The target was a DUF3293 domain-containing protein from Pseudomonadota, possibly a single domain of a longer chain. The binder was a 113-residue nanobody, numbered here sequentially rather than by an antibody scheme.

Target sequence: MASAIDAETLRAYRETHYRVLGDMPMTLRIDQPSAALAALHRALGVGCSAFITAANPFSQRCDDAANARRQLALAQDINALGLHAIEAAGEHPDNGWPAEPSFLVPGLPLAEARALGQTYQQNAVVWSGADAVPRLVLLR

Starting nanobody: EVQLVESGGGVVQPGGSLRLSCVASRISISGSMMAWYRQTPGNQRDWLATIGASGGTNYADSVKGRFTVSRDNAKNTVYLQMNSLRPEDTALYYCRDFRHDYWGQGTLVTVSS

Structure prediction before any mutation:
């Protein structure tokens, strides 16, 4: 089945540096194991994590105020699940796209990550399981 | 087989207390973030409390000050101490292991006069 997401956008997602901020900073890459992420999982006692955003639905640019409201709502949804949203940003090294505010959510299982991504009209989420390998998960 | 078994539910009057237990088998919880949820019929599960692998705790506003989550890693058990119970606390109570993504089957708490 063909995805509704164009190939250039999918390529951009795979090339993106998924930067996690805060006390244990790291950069995640699609399909590349992350020792830092595995260490974070062990420290927090979780077996998975999701890298997600509410910003720029379907990769269509929104103004900063709209994106801030969407990110606040997403953070509130994450907190209502008993999870912590760690500040993060998606940054493509070459295409001039502005860094996209995001969250890393340790402990967020795949089904819940898909549901949140769909709620906020996202094309994809990045999810890592027990192997600490970030995977691109298409929602469309 | 990994199991989480909740117990300690029952019928209690408003203002009363109960202590729930969640005992794990076939895994150690000492390295897991653990949480308690509850569910009423026709509704999604509501998060109540989380206890981290290192013992840090966090609570939903609806139970803060009344409920306390704790762990005894030697007994492979997580507890939920529930004080000042109210009729709206009536629900099926579940524990969850975030490292292994398991749920228990639940223990029923009924708060009524």

The site included two helix ends that ran into glycine-containing loops, at target Ala43 to Gly47 and Asn79 to Leu83, along with nearby Gly107, Pro109 and Glu112. Every structure and every effect on binding was computed, not measured. The starting nanobody was the first baseline, and each mutant was built on the best design so far.

## Mutant 1: R96E

Arg96, in the binder's CDR3, formed a salt bridge with target Glu112. With glutamate there, predicted binding was far weaker, and no reliable pose emerged. The reversal probably turned an attraction into a repulsion between two acids.

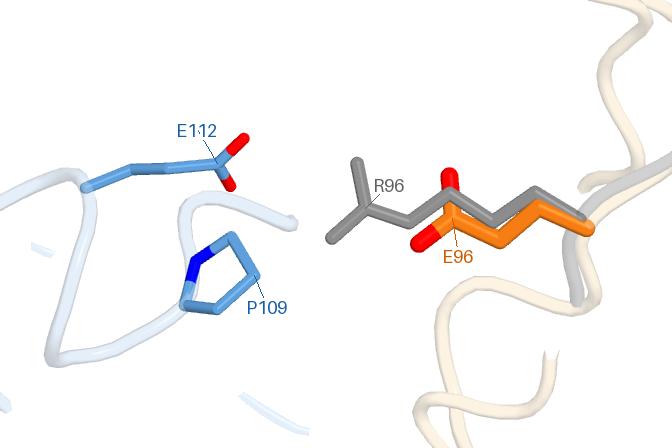
R96E overlaid on the baseline pose near target Pro109 and Glu112, with the old side chain gray, the new one orange and target residues blue. Each close-up shows one of several predicted models, with close polar atoms joined by dashes; the text goes by what most predictions agree on, which may be fewer bonds.

## Mutant 2: D101K

Asp101 of CDR3 rested against target Pro109. The lysine mutant was a much poorer predicted binder and could not be placed with confidence. This position may prefer an acid, though contact with proline did not explain why.

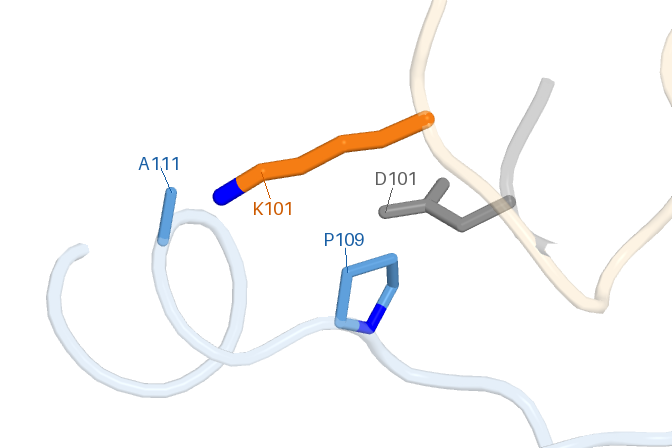
D101K overlaid on the baseline pose beside target Pro109 and Ala111.

## Mutant 3: S32L

Ser32 of CDR1 only grazed target Gly45. Leucine lowered predicted affinity sharply and left the pose uncertain. A bulky side chain may not have fitted so near the target backbone.

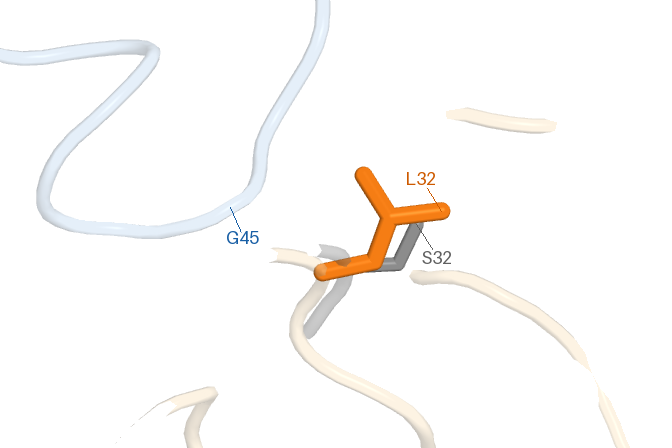
S32L overlaid on the baseline pose beside target Gly45.

## Mutant 4: T50N

Thr50 of CDR2 made slight contact with target Gly82. The mutant underperformed badly in silico, yielding no dependable complex. So faint a contact did not account for the loss.

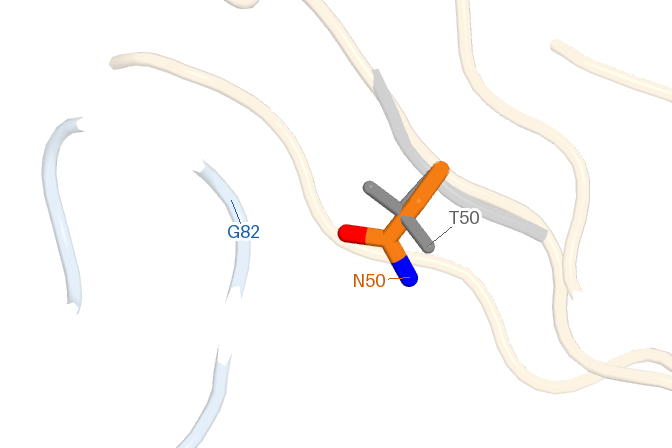
T50N overlaid on the baseline pose beside target Gly82.

## Mutant 5: G31A + S32G

In CDR1, Gly31 brushed target Arg42 and Gly45, and Ser32 brushed Gly45. Predicted binding was stronger, and this mutant became the baseline.

Both new residues touched Gly45 only lightly, and binder Arg99 no longer packed against target Val46, so the contacts did not explain the gain. Moving the flexible glycine one place along may have suited the loop, but neither mutation was tested alone.

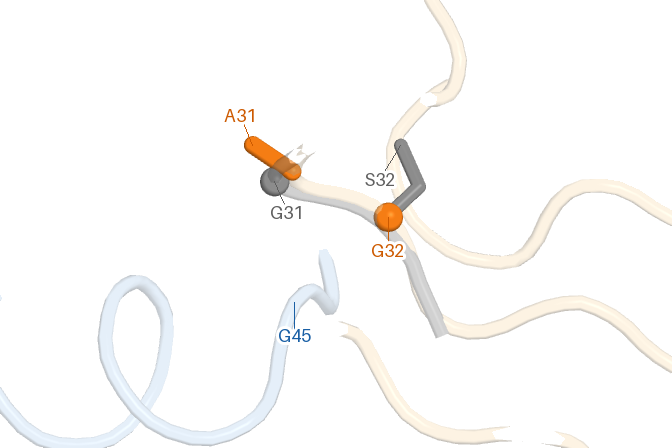
G31A + S32G beside target Gly45.

## Mutant 6: G32Q

The binder's new Gly32 lay in glancing contact with target Gly45. Glutamine made it a far poorer predicted binder, with no trustworthy pose. Since polar glutamine fared like nonpolar leucine, size seemed the likelier problem.

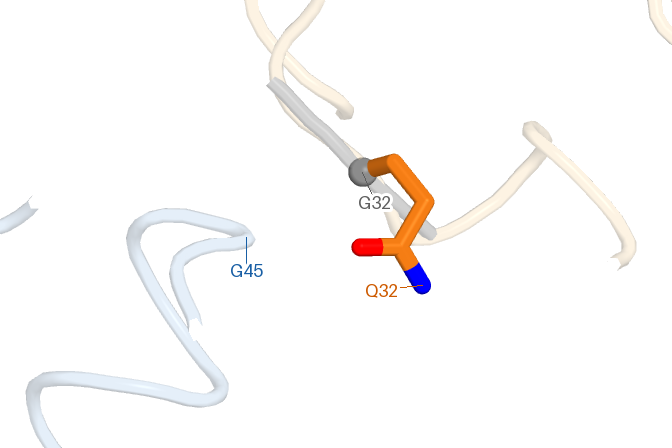
G32Q overlaid on the baseline pose beside target Gly45.

## Mutant 7: F98Y + R99V

Phe98 of CDR3 lay against target Leu83 and Gly107 and made a main-chain hydrogen bond with Gly47, while Arg99 skimmed Gly45 to Gly47. Predicted affinity fell steeply, and the pose was unresolved. Either a hydroxyl in a nonpolar spot or a branched valine near the target backbone could have been responsible.

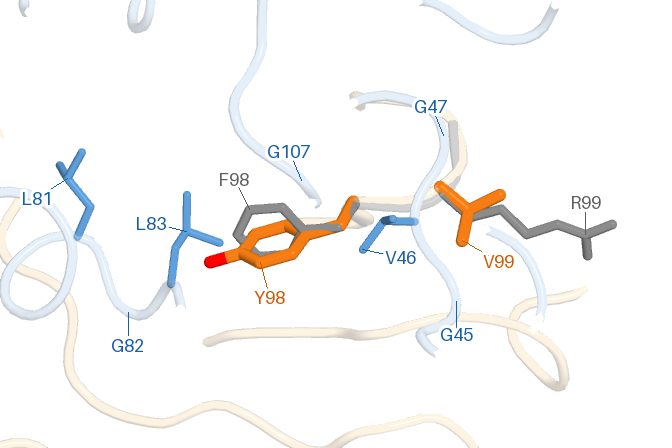
F98Y + R99V overlaid on the baseline pose among target Gly45 to Gly47, Leu81 to Leu83 and Gly107.

## Mutant 8: N58D + R96Y

Asn58 of CDR2 just reached target His84, while Arg96 leaned on Pro109 and paired with Glu112. Predicted binding was much weaker, without a credible arrangement of the chains. Losing the salt bridge was a plausible cause, as with R96E, although N58D may have contributed.

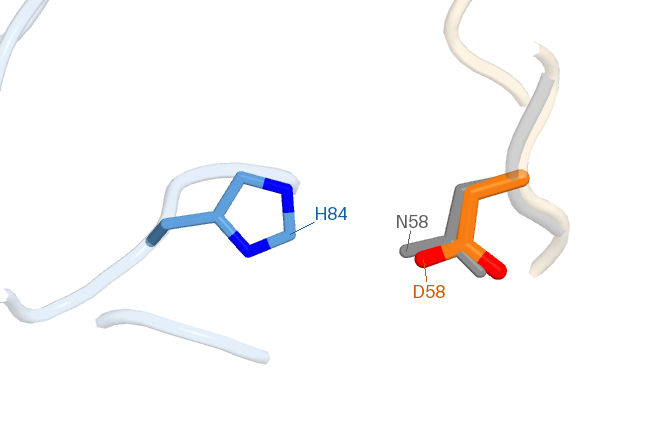
The N58D mutation overlaid on the baseline pose beside target His84.

## Mutant 9: R99Y

Arg99 of CDR3 lay loosely along target Gly45, Val46 and Gly47. Tyrosine there underperformed heavily in silico and gave no convincing complex. A rigid ring perhaps could not adapt to this loop as a flexible chain could.

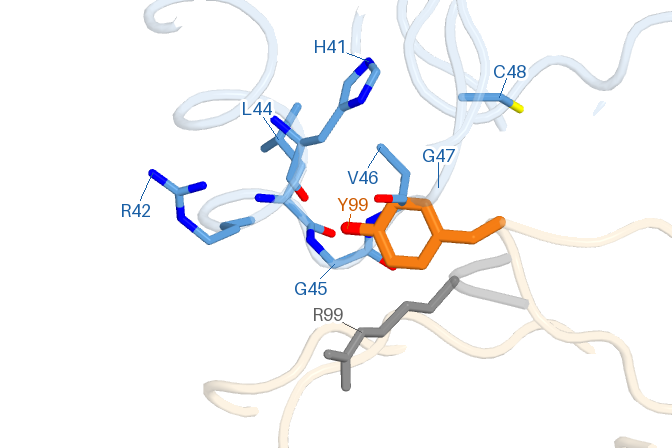
R99Y overlaid on the baseline pose near target His41, Arg42 and Leu44 to Cys48.

## Mutant 10: F98V

Binder Phe98 packed against target Leu83 and Gly107, its backbone bonded to Gly47. Valine brought far lower predicted affinity and an uncertain pose. Though hydrophobic, it was probably too short to replace the ring, whose flat face can sit closely against a glycine.

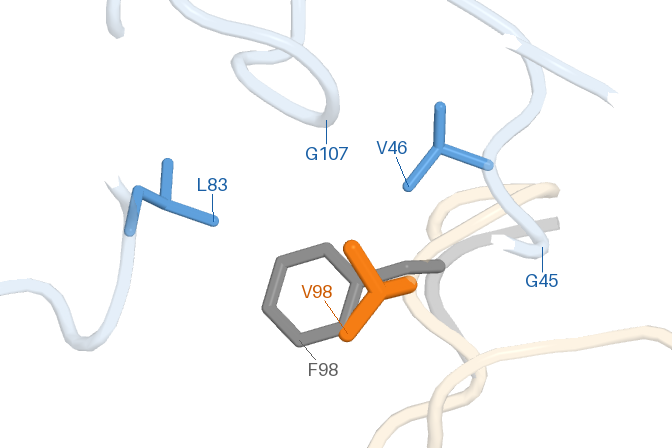
F98V overlaid on the baseline pose near target Gly45, Val46, Leu83 and Gly107.

## Mutant 11: R99Q

Binder Arg99 had only marginal contact with target Gly45 to Gly47. The glutamine mutant outperformed the baseline in silico and replaced it.

Gln99 packed against Gly45. A shorter, neutral side chain that was still flexible and polar may have settled more easily against the exposed backbone.

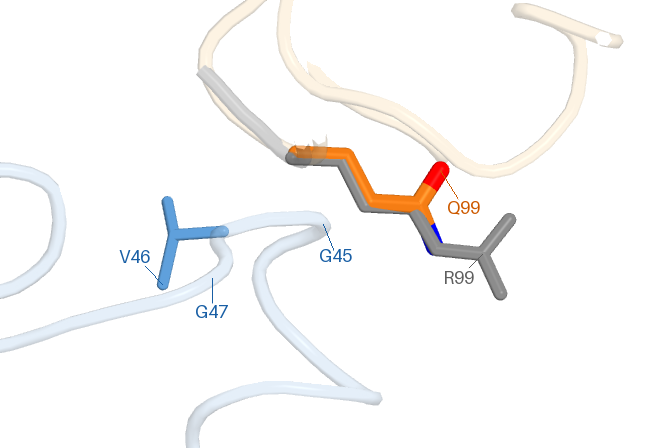
R99Q beside target Gly45, Val46 and Gly47.

## Mutant 12: G32N + Q99K

Binder Gly32 grazed target Gly45, and Gln99 packed against the same residue. Predicted binding was weaker, so the baseline stood.

Asn32 still touched Gly45 lightly, but Lys99 only skimmed Gly45 to Gly47, as arginine had. Looser packing at 99 or added bulk at 32 could each have been the cause.

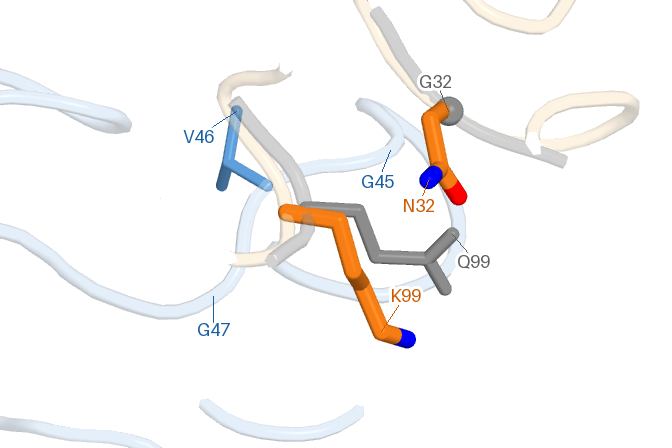
G32N + Q99K beside target Gly45, Val46 and Gly47.

## Mutant 13: A53P

Ala53 of CDR2 made light contact with target Ala43 and Gly45. Proline gave a better predicted binder, which was carried forward as the baseline.

Pro53 packed against Leu44 and Gly45, where the target helix ended. Its ring likely supplied extra nonpolar surface and may also have stiffened CDR2.

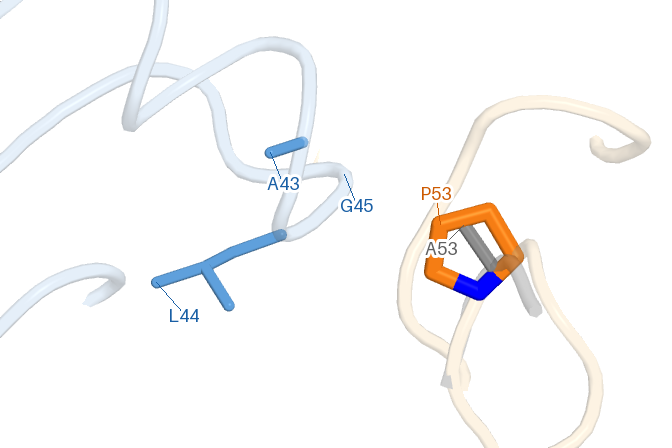
A53P beside target Ala43, Leu44 and Gly45.

## Mutant 14: D101E

Binder Asp101 sat against target Pro109. Predicted affinity was essentially unchanged with glutamate, and aspartate was kept.

Glu101 traded that packing for light contacts with Cys48, Pro109 and Trp127. Set beside D101K, this suggested that charge mattered more here than exact fit.

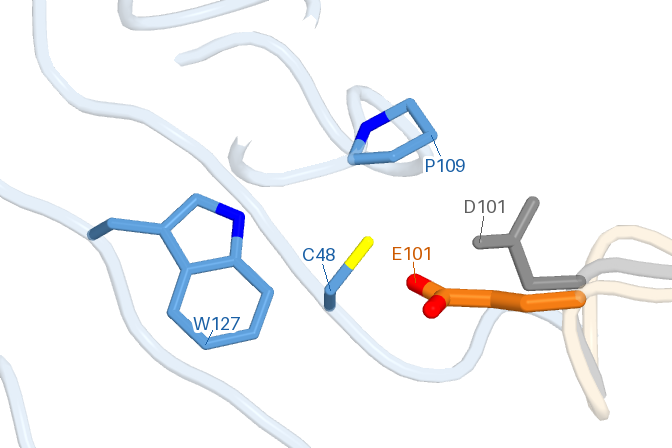
D101E near target Cys48, Pro109 and Trp127.

## Mutant 15: Q99L + D101H

In this baseline, binder Gln99 only brushed target Gly45 to Gly47, and Asp101 packed against Pro109. The pair made predicted binding far weaker, and no clear pose was found. Loss of the polar amide, the negative charge or both may have been to blame.

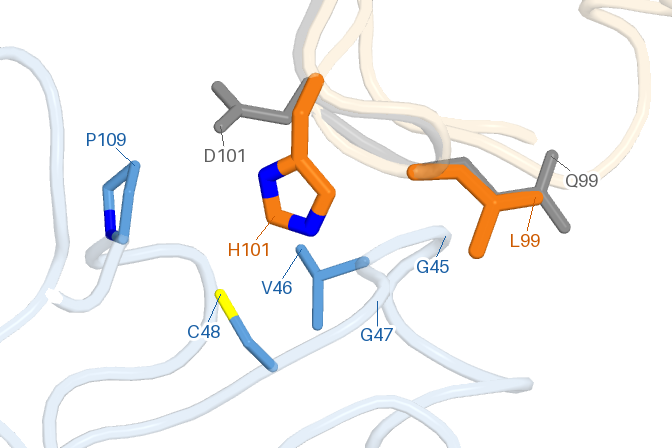
Q99L + D101H overlaid on the baseline pose near target Gly45 to Cys48 and Pro109.

## Mutant 16: R96L + F98T

Binder Arg96 held the salt bridge to target Glu112, and Phe98 contacted Gly47, Leu83 and Gly107. This was a much poorer predicted binder, lacking a reliable pose. Removing both the charge pair and the ring probably cost the interface two anchors, though their shares could not be separated.

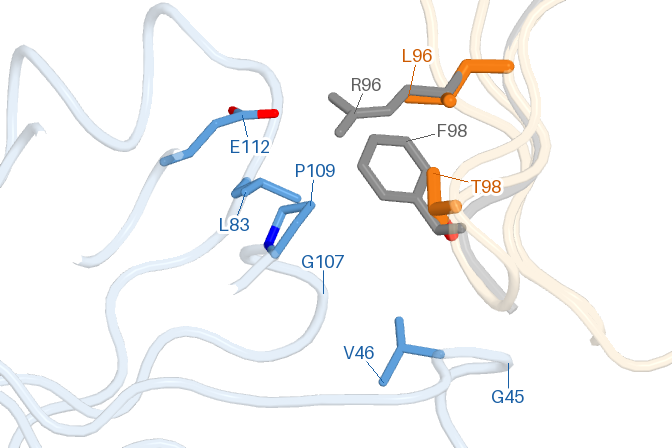
R96L + F98T overlaid on the baseline pose near target Gly45, Val46, Leu83, Gly107, Pro109 and Glu112.

## What the target favored

The best design was mutant 13, carrying G31A + S32G + A53P + R99Q. Its predicted binding was far stronger than the starting nanobody's, and its interface was modelled with confidence.

Final nanobody: EVQLVESGGGVVQPGGSLRLSCVASRISISAGMMAWYRQTPGNQRDWLATIGPSGGTNYADSVKGRFTVSRDNAKNTVYLQMNSLRPEDTALYYCRDFQHDYWGQGTLVTVSS

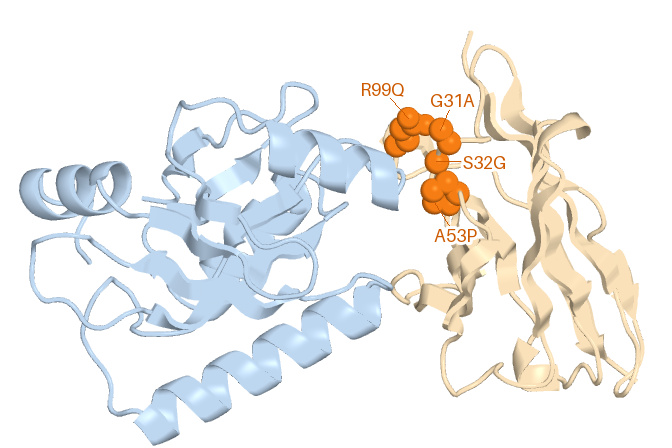
The final complex, with the target pale blue, the binder pale orange and side chains that differ from the start as orange spheres.

The predictions favored keeping the binder's CDR3 core: positive Arg96 opposite target Glu112, the ring of Phe98 against Leu83 and Gly107, and either acid at 101 beside Pro109. Target backbone mattered as a partner too, with Gly47 hydrogen-bonded to the main chain of Phe98 and Gly45 to that of binder Met33, which also packed against Val46. In the framework, Tyr37 bonded to the backbone of target Leu81, and Trp47 lay against Leu81 and Gly82. Met33, Tyr37 and Trp47 were never varied.

The predicted gains all arose around target Gly45, which favored compact or flexible binder residues: alanine at 31 together with glycine at 32, proline at 53 and neutral, polar glutamine at 99. The predictions argued against large side chains at 32, asparagine at 50, an acid at 96, valine at 98, tyrosine at 99 and lysine at 101.